# Side-chain replacements in a nanobody against a DUF1987 protein

The target was a DUF1987 domain-containing protein from a Bacteroidales bacterium.

Target sequence: MEHIVSAGNMKTPWVNLDPEKGLIELGGRSIPENTESVYRPLIEWLEEYIAAPKDTTTVRVDFEYFNSSSAKYLIRFLEYFTNIRDNGKEVIINWYYDDDELLEYGEDFQDVLEMKFNFFPAKEFKKF

Starting nanobody, numbered sequentially along the chain: QVQLVETGGGLVQAGGSLRLSCVASGGIDDIDKMGWFRQAPGKERDFVAGIRIIFGRIYYQDSVKGRFTISRDNAKNTVYLQMNSLKPEDTAVYYCKAKVQSPELYDKRYEVWGRGTLVTVSS

The predicted pose of the binder on its target:
């Protein structure tokens, strides 16, 4: 599988999808003009990853902001990790927030997906 | 610019029912949450019920749970509050609120309020 790394920009998220480590990280800002073009490759990558995931998959979600269209794709992306958990592999989801709205979104996603998230105030580094 | 218009308020006896409507117009694709707040005379506005638009997650204040139901009609961009088993303490002006994203202000959302609709529950 390909290790995907993107620095992102003011409108698209940075990403680090490391299949060898089972490490899946994304964050920054997500207000793209074409949301599907940003998230479709990530979802396709994840569909391949979940066919043979590592024993432990660690997910880092570390946004400054995302719009509602991005939120729709983000919940679809995160839903794939329920498949990993349901098949007996460990999933750790670490949600970072720097304001109450981001925290609330993380809590909403946790509840809708029926998964446990760990919540952290934003870290200092936000890019690769 | 998102605008919200509430209807359905009025006078009702205790134990009765009312249905409030909130119609959203303008930049409705930018709406992140919609909900209802109420303000009794001399009190602050209190949360009543809300809905996260993108996946329909619903929230209620404990005092209205089981009596009030929030719902949404996607085709009409309308959020409803069905209020059953009304009590005199439910008397208030009911406000519709939306949290709206702003493309110009990447790190914040704006709140938009309706004008309010008066609900009076007599004993």
């Amino acid at each position: 599988m390909e290790h995907i790394v993107s620095a992102g920009n003011m409108k698209t998220p940075w990403v680090n999808l490391d299949p060898e480590k089972g490490l899946i990280e994304l964050g920054g800002r997500s207000i793209p003009e074409n949301t599907e073009s940003v998230y479709r490759p990530l979802i396709e990558w994840l569909e391949e990853y979940i066919a043979a995931p590592k024993d432990t998959t660690t997910v880092r979600v570390d946004f400054e902001y995302f719009n509602s269209s991005s939120a729709k794709y983000l919940i679809r992306f995160l839903e794939y990790f329920t498949n990993i958990r349901d098949n007996g592999k460990e999933v750790i989801i670490n949600w970072y927030y720097d304001d109450d709205e981001l925290l609330e979104y993380g809590e909403d996603f946790q509840d809708v997906l029926e998964m446990k998230f760990n919540f952290f105030p934003a870290k200092e580094f936000k890019k690769f | 610019q998102v605008q919200l218009v509430e209807t359905g308020g009025g006078l009702v006896q205790a134990g009765g029912s009312l249905r409030l409507s909130c119609v959203a117009s303008g930049g409705i694709d930018d709406i992140d949450k919609m909900g209802w707040f109420r303000q009794a005379p001399g009190k602050e506005r209190d949360f009543v019920a809300g809905i996260r638009i993108i996946f329909g997650r619903i929230y209620y204040q404990d005092s209205v749970k089981g009596r009030f139901t929030i719902s949404r009609d996607n085709a009409k961009n309308t959020v409803y509050l069905q209020m059953n088993s009304l009590k005199p303490e439910d008397t208030a002006v009911y406000y519709c609120k939306a949290k709206v994203q702003s493309p110009e202000l990447y790190d914040k959302r704006y709140e938009v309020w309706g004008r309010g609709t008066l609900v009076t529950v007599s004993s």

All structures and binding effects described here were computed rather than measured, and may be mistaken.

## 1. R52T, F55W and D107I

The starting nanobody served as the first template. In its CDR2, Arg52 formed salt bridges with target Glu101, Glu104 and Asp108, and Phe55 covered a helical patch including target Ile75, Phe109 and Val112. CDR3 Asp107 only grazed target Tyr65.

The replacements were predicted to be damaging. No reliable pose emerged, so contacts could not explain the result, though losing arginine's charge beside three acids was a plausible cost.

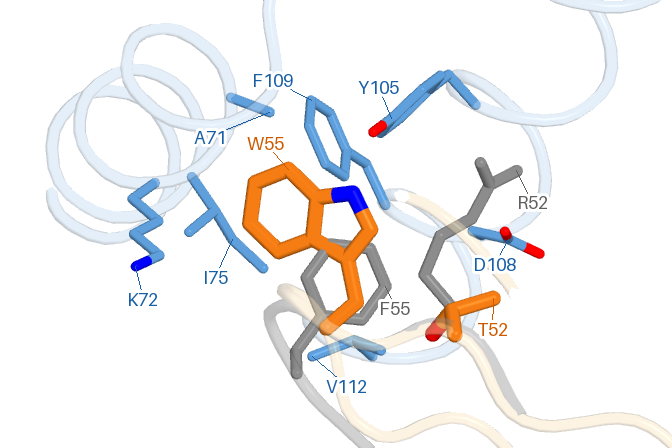
F55W and R52T on the template's pose, with old side chains gray, new ones orange and target residues, including Ile75, Asp108 and Phe109, blue. These views use one predicted model apiece and draw its polar contacts as dashes; the text counts only contacts that most of the models share.

## 2. K33R and I54Y

CDR1 Lys33 paired with target Glu104, while CDR2 Ile54 rested against target Ala71, Lys72 and Tyr105.

This mutant was expected to reduce affinity and could not be placed with confidence. Since arginine preserved the charge, tyrosine's bulk was the likelier culprit, but neither was tested alone.

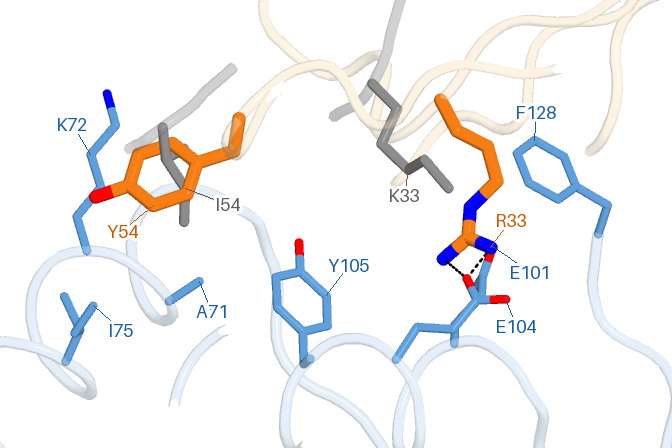
I54Y and K33R beside target Ala71, Lys72, Glu104 and Tyr105.

## 3. I31L, K99H and S102P

CDR3 Lys99 made a salt bridge to target Glu101. Binder Ile31 and Ser102 merely brushed target Ser68 and Tyr65, respectively.

Reduced affinity was predicted, and the binding geometry was uncertain. A mostly neutral histidine may have weakened the charge pairing, or proline may have constrained the loop unfavorably.

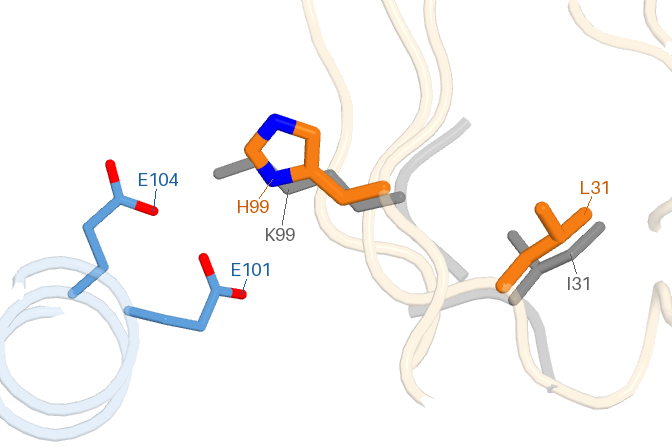
K99H and I31L with target Glu101 and Glu104.

## 4. Q101D

CDR3 Gln101 lay against target Asn67 and Ser68, hydrogen bonding to Tyr65 and to both the side chain and backbone of Ser68.

The replacement was expected to enhance affinity greatly, and the mutant became the template. Asp101 gave up the Tyr65 bond but kept those to Ser68. Elsewhere, binder Arg109 gained a salt bridge to target Glu101, and binder Ile54 lost contact with target Tyr105. Ser68 sat at the start of a helix, where exposed backbone NH groups favor a negative charge, so a carboxylate probably suited the site better than an amide.

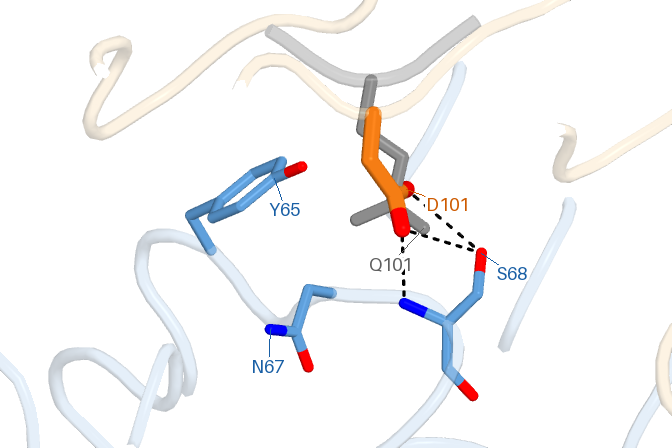
Q101D beside target Tyr65, Asn67 and Ser68.

## 5. D101G and L105N

Binder Asp101 engaged target Asn67 and Ser68, whereas Leu105, further along CDR3, scarcely reached target Ile31.

Together the replacements were predicted to be severely damaging. Gly101 only skimmed target Tyr65, and Asn105 found no stable partner. Removing the carboxylate seemed the main cost, and a new hydrogen bond from binder Asp30 to Ser68 did not compensate.

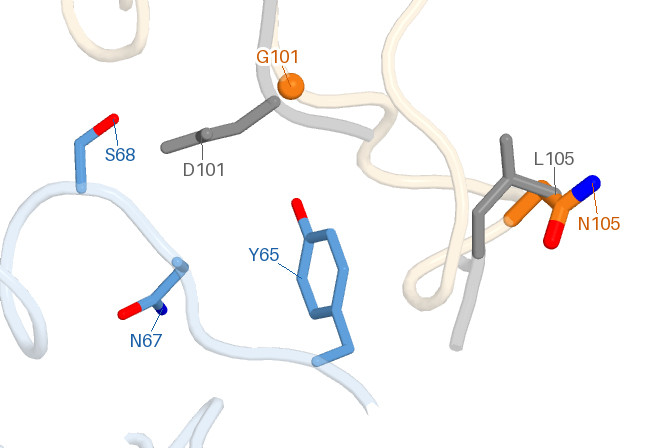
D101G and L105N with target Tyr65, Asn67 and Ser68.

## 6. D32N, R57D and Y59L

CDR1 Asp32 hydrogen bonded to target Ser68 and Tyr105. In CDR2, Arg57 formed salt bridges with target Asp108 and Asp111, and Tyr59 hydrogen bonded to Asp108.

The prediction was for sharply reduced affinity, with no dependable pose. Placing an acid opposite two aspartates while removing a neighboring hydrogen-bond donor could account for that, although the individual contributions remained unresolved.

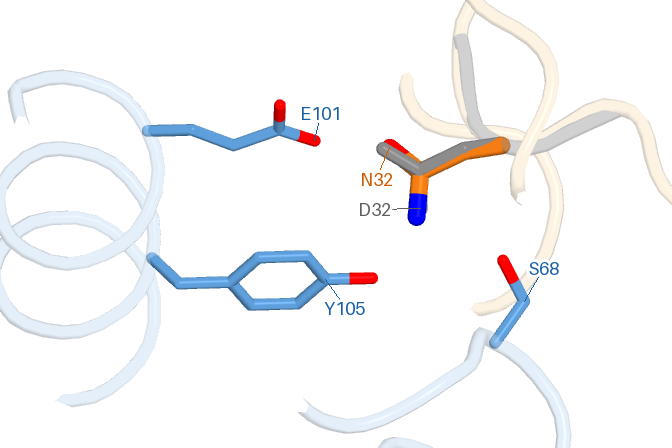
D32N on the template's pose, near target Ser68, Glu101 and Tyr105.

## 7. I54L and L105P

In the template, binder Ile54 leaned on target Lys72, and binder Leu105 had marginal contact with target Ile31.

This pair was predicted to be advantageous, and both were carried forward. Leu54 reached target Ala71 as well as Lys72. Pro105 nestled against target loop residues Met10, Lys11 and Ile31, its backbone hydrogen bonding to Arg29. Better packing at either site, or a stiffer CDR3, could have contributed.

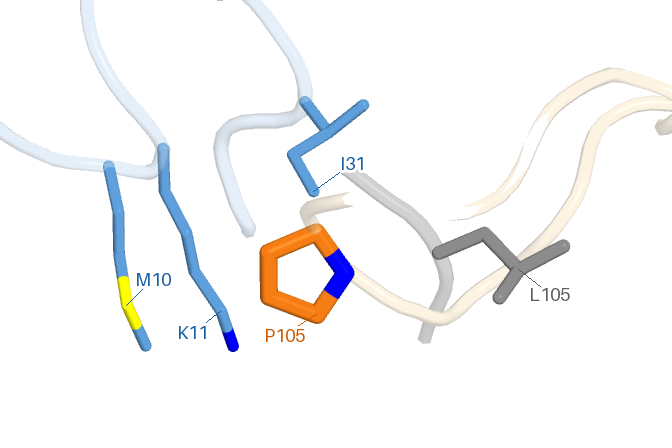
L105P near target Met10, Lys11 and Ile31, with the earlier binder laid onto the new pose.

## 8. D30T, F55L and P103E

Binder Phe55 contacted target Ile75, Tyr105, Asp108, Phe109 and Val112. Binder Asp30 and Pro103 were peripheral, just reaching target Ser68 and Ile31, respectively.

Enhanced affinity was expected, and all three entered the template. Leu55 retained the patch except for Tyr105, Thr30 stayed peripheral, and Glu103 had no lasting contact. Binder Tyr59 now touched target Glu104, and the backbone of binder Ser102 bonded to target Tyr65. The nanobody may have settled more comfortably, but no single replacement could be credited.

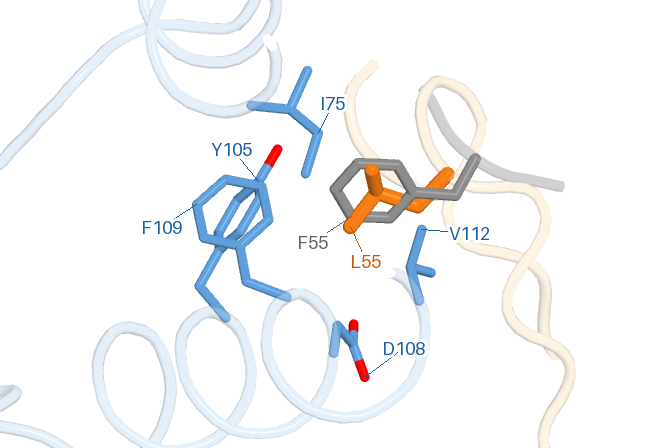
F55L among target Ile75, Tyr105, Phe109 and Val112.

## 9. R52G, L55M and R109A

Binder Arg52 paired with target Glu104 and Asp108 and lay on Tyr105, while binder Leu55 occupied the hydrophobic patch. CDR3 Arg109 touched target Tyr65, bonded to the Phe66 backbone and paired with Glu101.

The combination was predicted to be highly damaging. Met55 still covered the patch, but Gly52 and Ala109 were left with almost no contact. Although binder Lys33 and Arg57 found new acidic partners, these apparently could not make up for the two missing arginines.

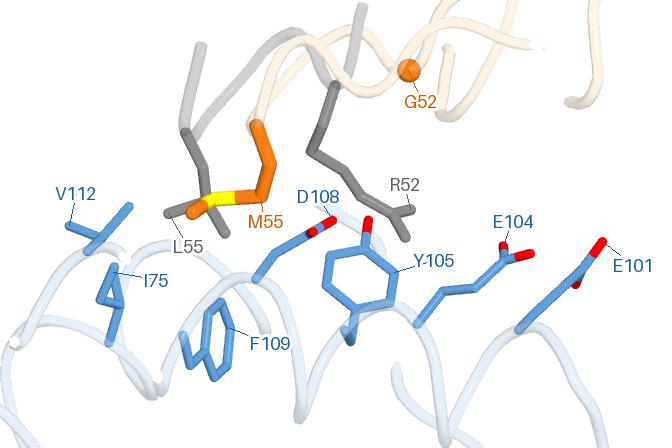
L55M and R52G with target Ile75, Glu104, Tyr105, Asp108 and Phe109.

## 10. P105K

Binder Pro105 now rested on target Met10 and Lys11.

Lysine was predicted to be tolerated, with essentially no change, so the template kept proline. Lys105 touched Met10 and made a backbone hydrogen bond to target Arg29, perhaps offsetting the lost Lys11 contact. Proline's rigidity therefore seemed dispensable.

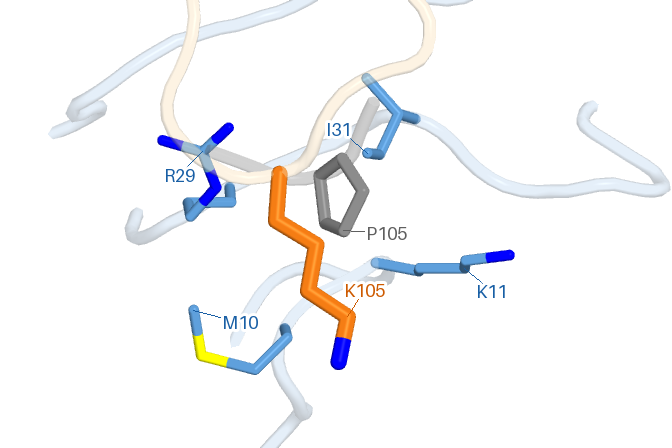
P105K beside target Met10, Lys11, Arg29 and Ile31.

## 11. R109Y

Binder Arg109 linked the target's Tyr65–Phe66 loop to its helical Glu101.

Tyrosine was expected to reduce affinity. It lay against Glu101 but reproduced neither the salt bridge nor the loop contacts. Binder Lys33 and Arg52 both picked up Glu101, suggesting that arginine's value included reaching the Phe66 backbone as well as supplying charge.

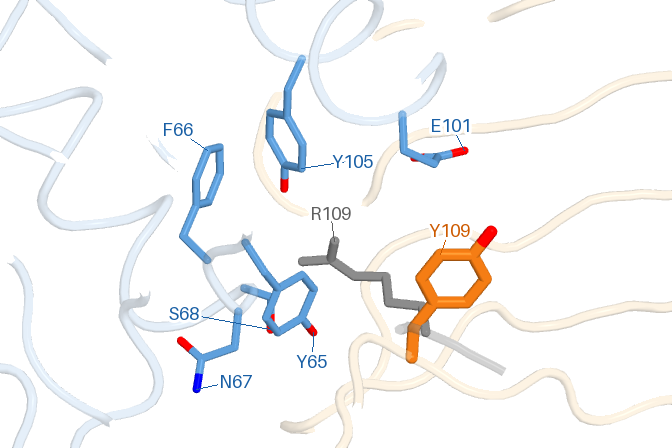
R109Y with target Tyr65, Phe66 and Glu101.

## 12. D101N

Binder Asp101 sat against target Asn67 and bonded to both the hydroxyl and backbone of target Ser68.

A large reduction in affinity was predicted. Asn101 kept the side-chain bond but lost the backbone bond and the packing. Because asparagine is nearly the same size as aspartate, this was the clearest sign that the site favored a negative charge.

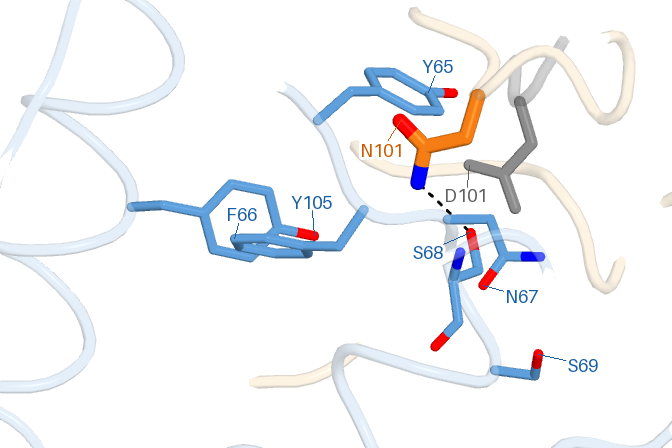
D101N beside target Asn67, Ser68 and Ser69.

## 13. T30Q, D32R and R57N

Binder Thr30 grazed target Ser68. Binder Asp32 packed against and hydrogen bonded to target Tyr105, close to the like charge of target Glu101. Binder Arg57 paired with target Asp108 and Asp111.

These replacements were predicted to be strongly damaging, and no trustworthy pose was available to explain why. Arginine might have been too large for position 32 despite its apparently complementary charge.

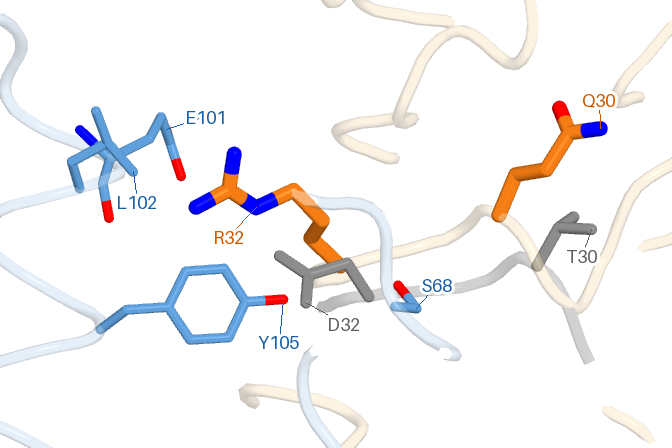
D32R and T30Q with target Ser68, Glu101, Leu102 and Tyr105.

## 14. D32Y

Here binder Asp32, bonded to target Tyr105 beside target Glu101, was replaced alone.

The mutant was expected to reduce affinity substantially. Tyr32 packed against Glu101 instead of Tyr105. Binder Arg52 also left Tyr105, and binder Tyr59 lost its bond to target Asp108. The ring probably disturbed a network worth more than any relief of charge repulsion.

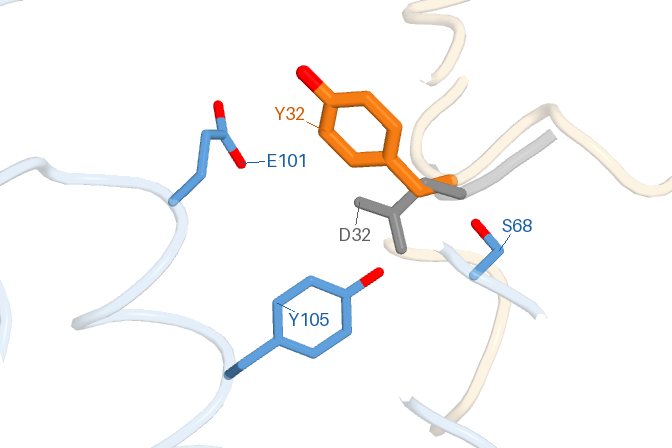
D32Y near target Ser68, Glu101 and Tyr105.

## 15. L55Y and R57A

Binder Leu55 contacted target Ile75, Asp108, Phe109 and Val112, while binder Arg57 spanned target Asp108 and Asp111.

Changing both was predicted to be very damaging. Tyr55 gained target Tyr105 and a hydrogen bond to Asp108 but lost Ile75, and Ala57 hardly reached Asp108. A hydroxyl in the hydrophobic patch, the loss of contacts at position 57, or both may have been responsible.

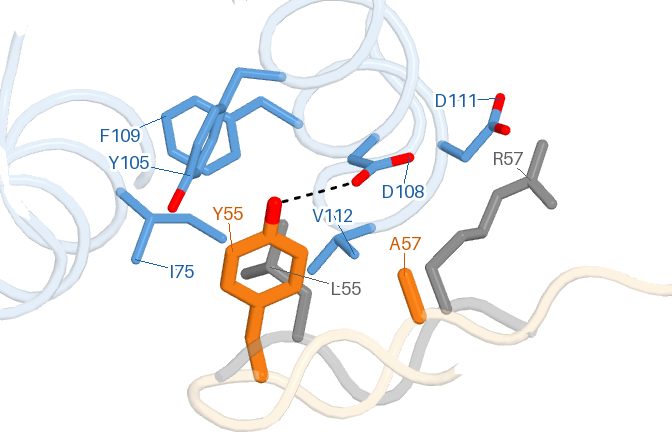
L55Y and R57A with target Ile75, Asp108, Phe109 and Asp111.

## 16. R57N

Binder Arg57 packed against target Asp108 and Asp111, forming salt bridges with both.

Asparagine was predicted to be advantageous and was retained. Asn57 surrendered the salt bridges but stayed against Asp108 and hydrogen bonded to its backbone, while binder Leu55 regained target Tyr105. Exposed salt bridges often contribute little, and a shorter side chain may have cost less to immobilize. The result also pointed toward the CDR1 replacements as the problem in mutant 13.

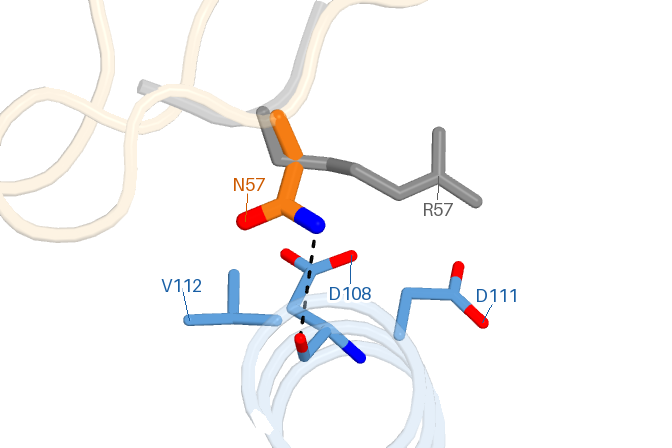
R57N beside target Asp108, Asp111 and Val112.

## The final design and what the predictions favored

The best design was: QVQLVETGGGLVQAGGSLRLSCVASGGIDTIDKMGWFRQAPGKERDFVAGIRILLGNIYYQDSVKGRFTISRDNAKNTVYLQMNSLKPEDTAVYYCKAKVDSEEPYDKRYEVWGRGTLVTVSS

It carried D30T, I54L, F55L, R57N, Q101D, P103E and L105P. Its interface was modelled confidently, and its predicted binding was far better than the starting nanobody's.

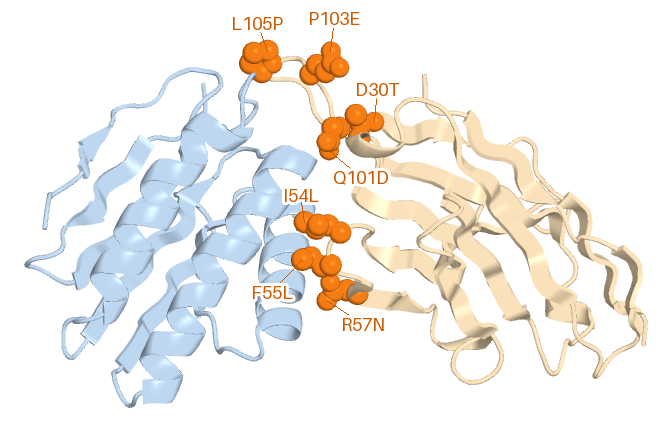
The final complex, with the target pale blue, the binder pale orange and side chains differing from the start as orange spheres.

The predictions most clearly favored aspartate at binder position 101, facing the helix that began at target Ser68. They also favored binder Arg109, connecting target Phe66 and Glu101, and the compact binder Asp32 against target Tyr105.

Along the target's acidic helix, the preferred designs kept binder Lys33, Arg52 and Tyr59 facing Glu104 or Asp108, although none was tested alone. Positive charge was not uniformly helpful, since position 57 did better with a short, neutral amide. Leucines at binder positions 54 and 55 suited the surface around target Ala71, Ile75 and Phe109, again on evidence from combined replacements, and position 105 accepted proline or lysine.

The predictions argued against neutral residues at binder position 101 and tyrosine at 32 or 109. Less directly, they discouraged larger aromatics at 54 or 55, removing Arg52, and placing an acid or alanine at 57.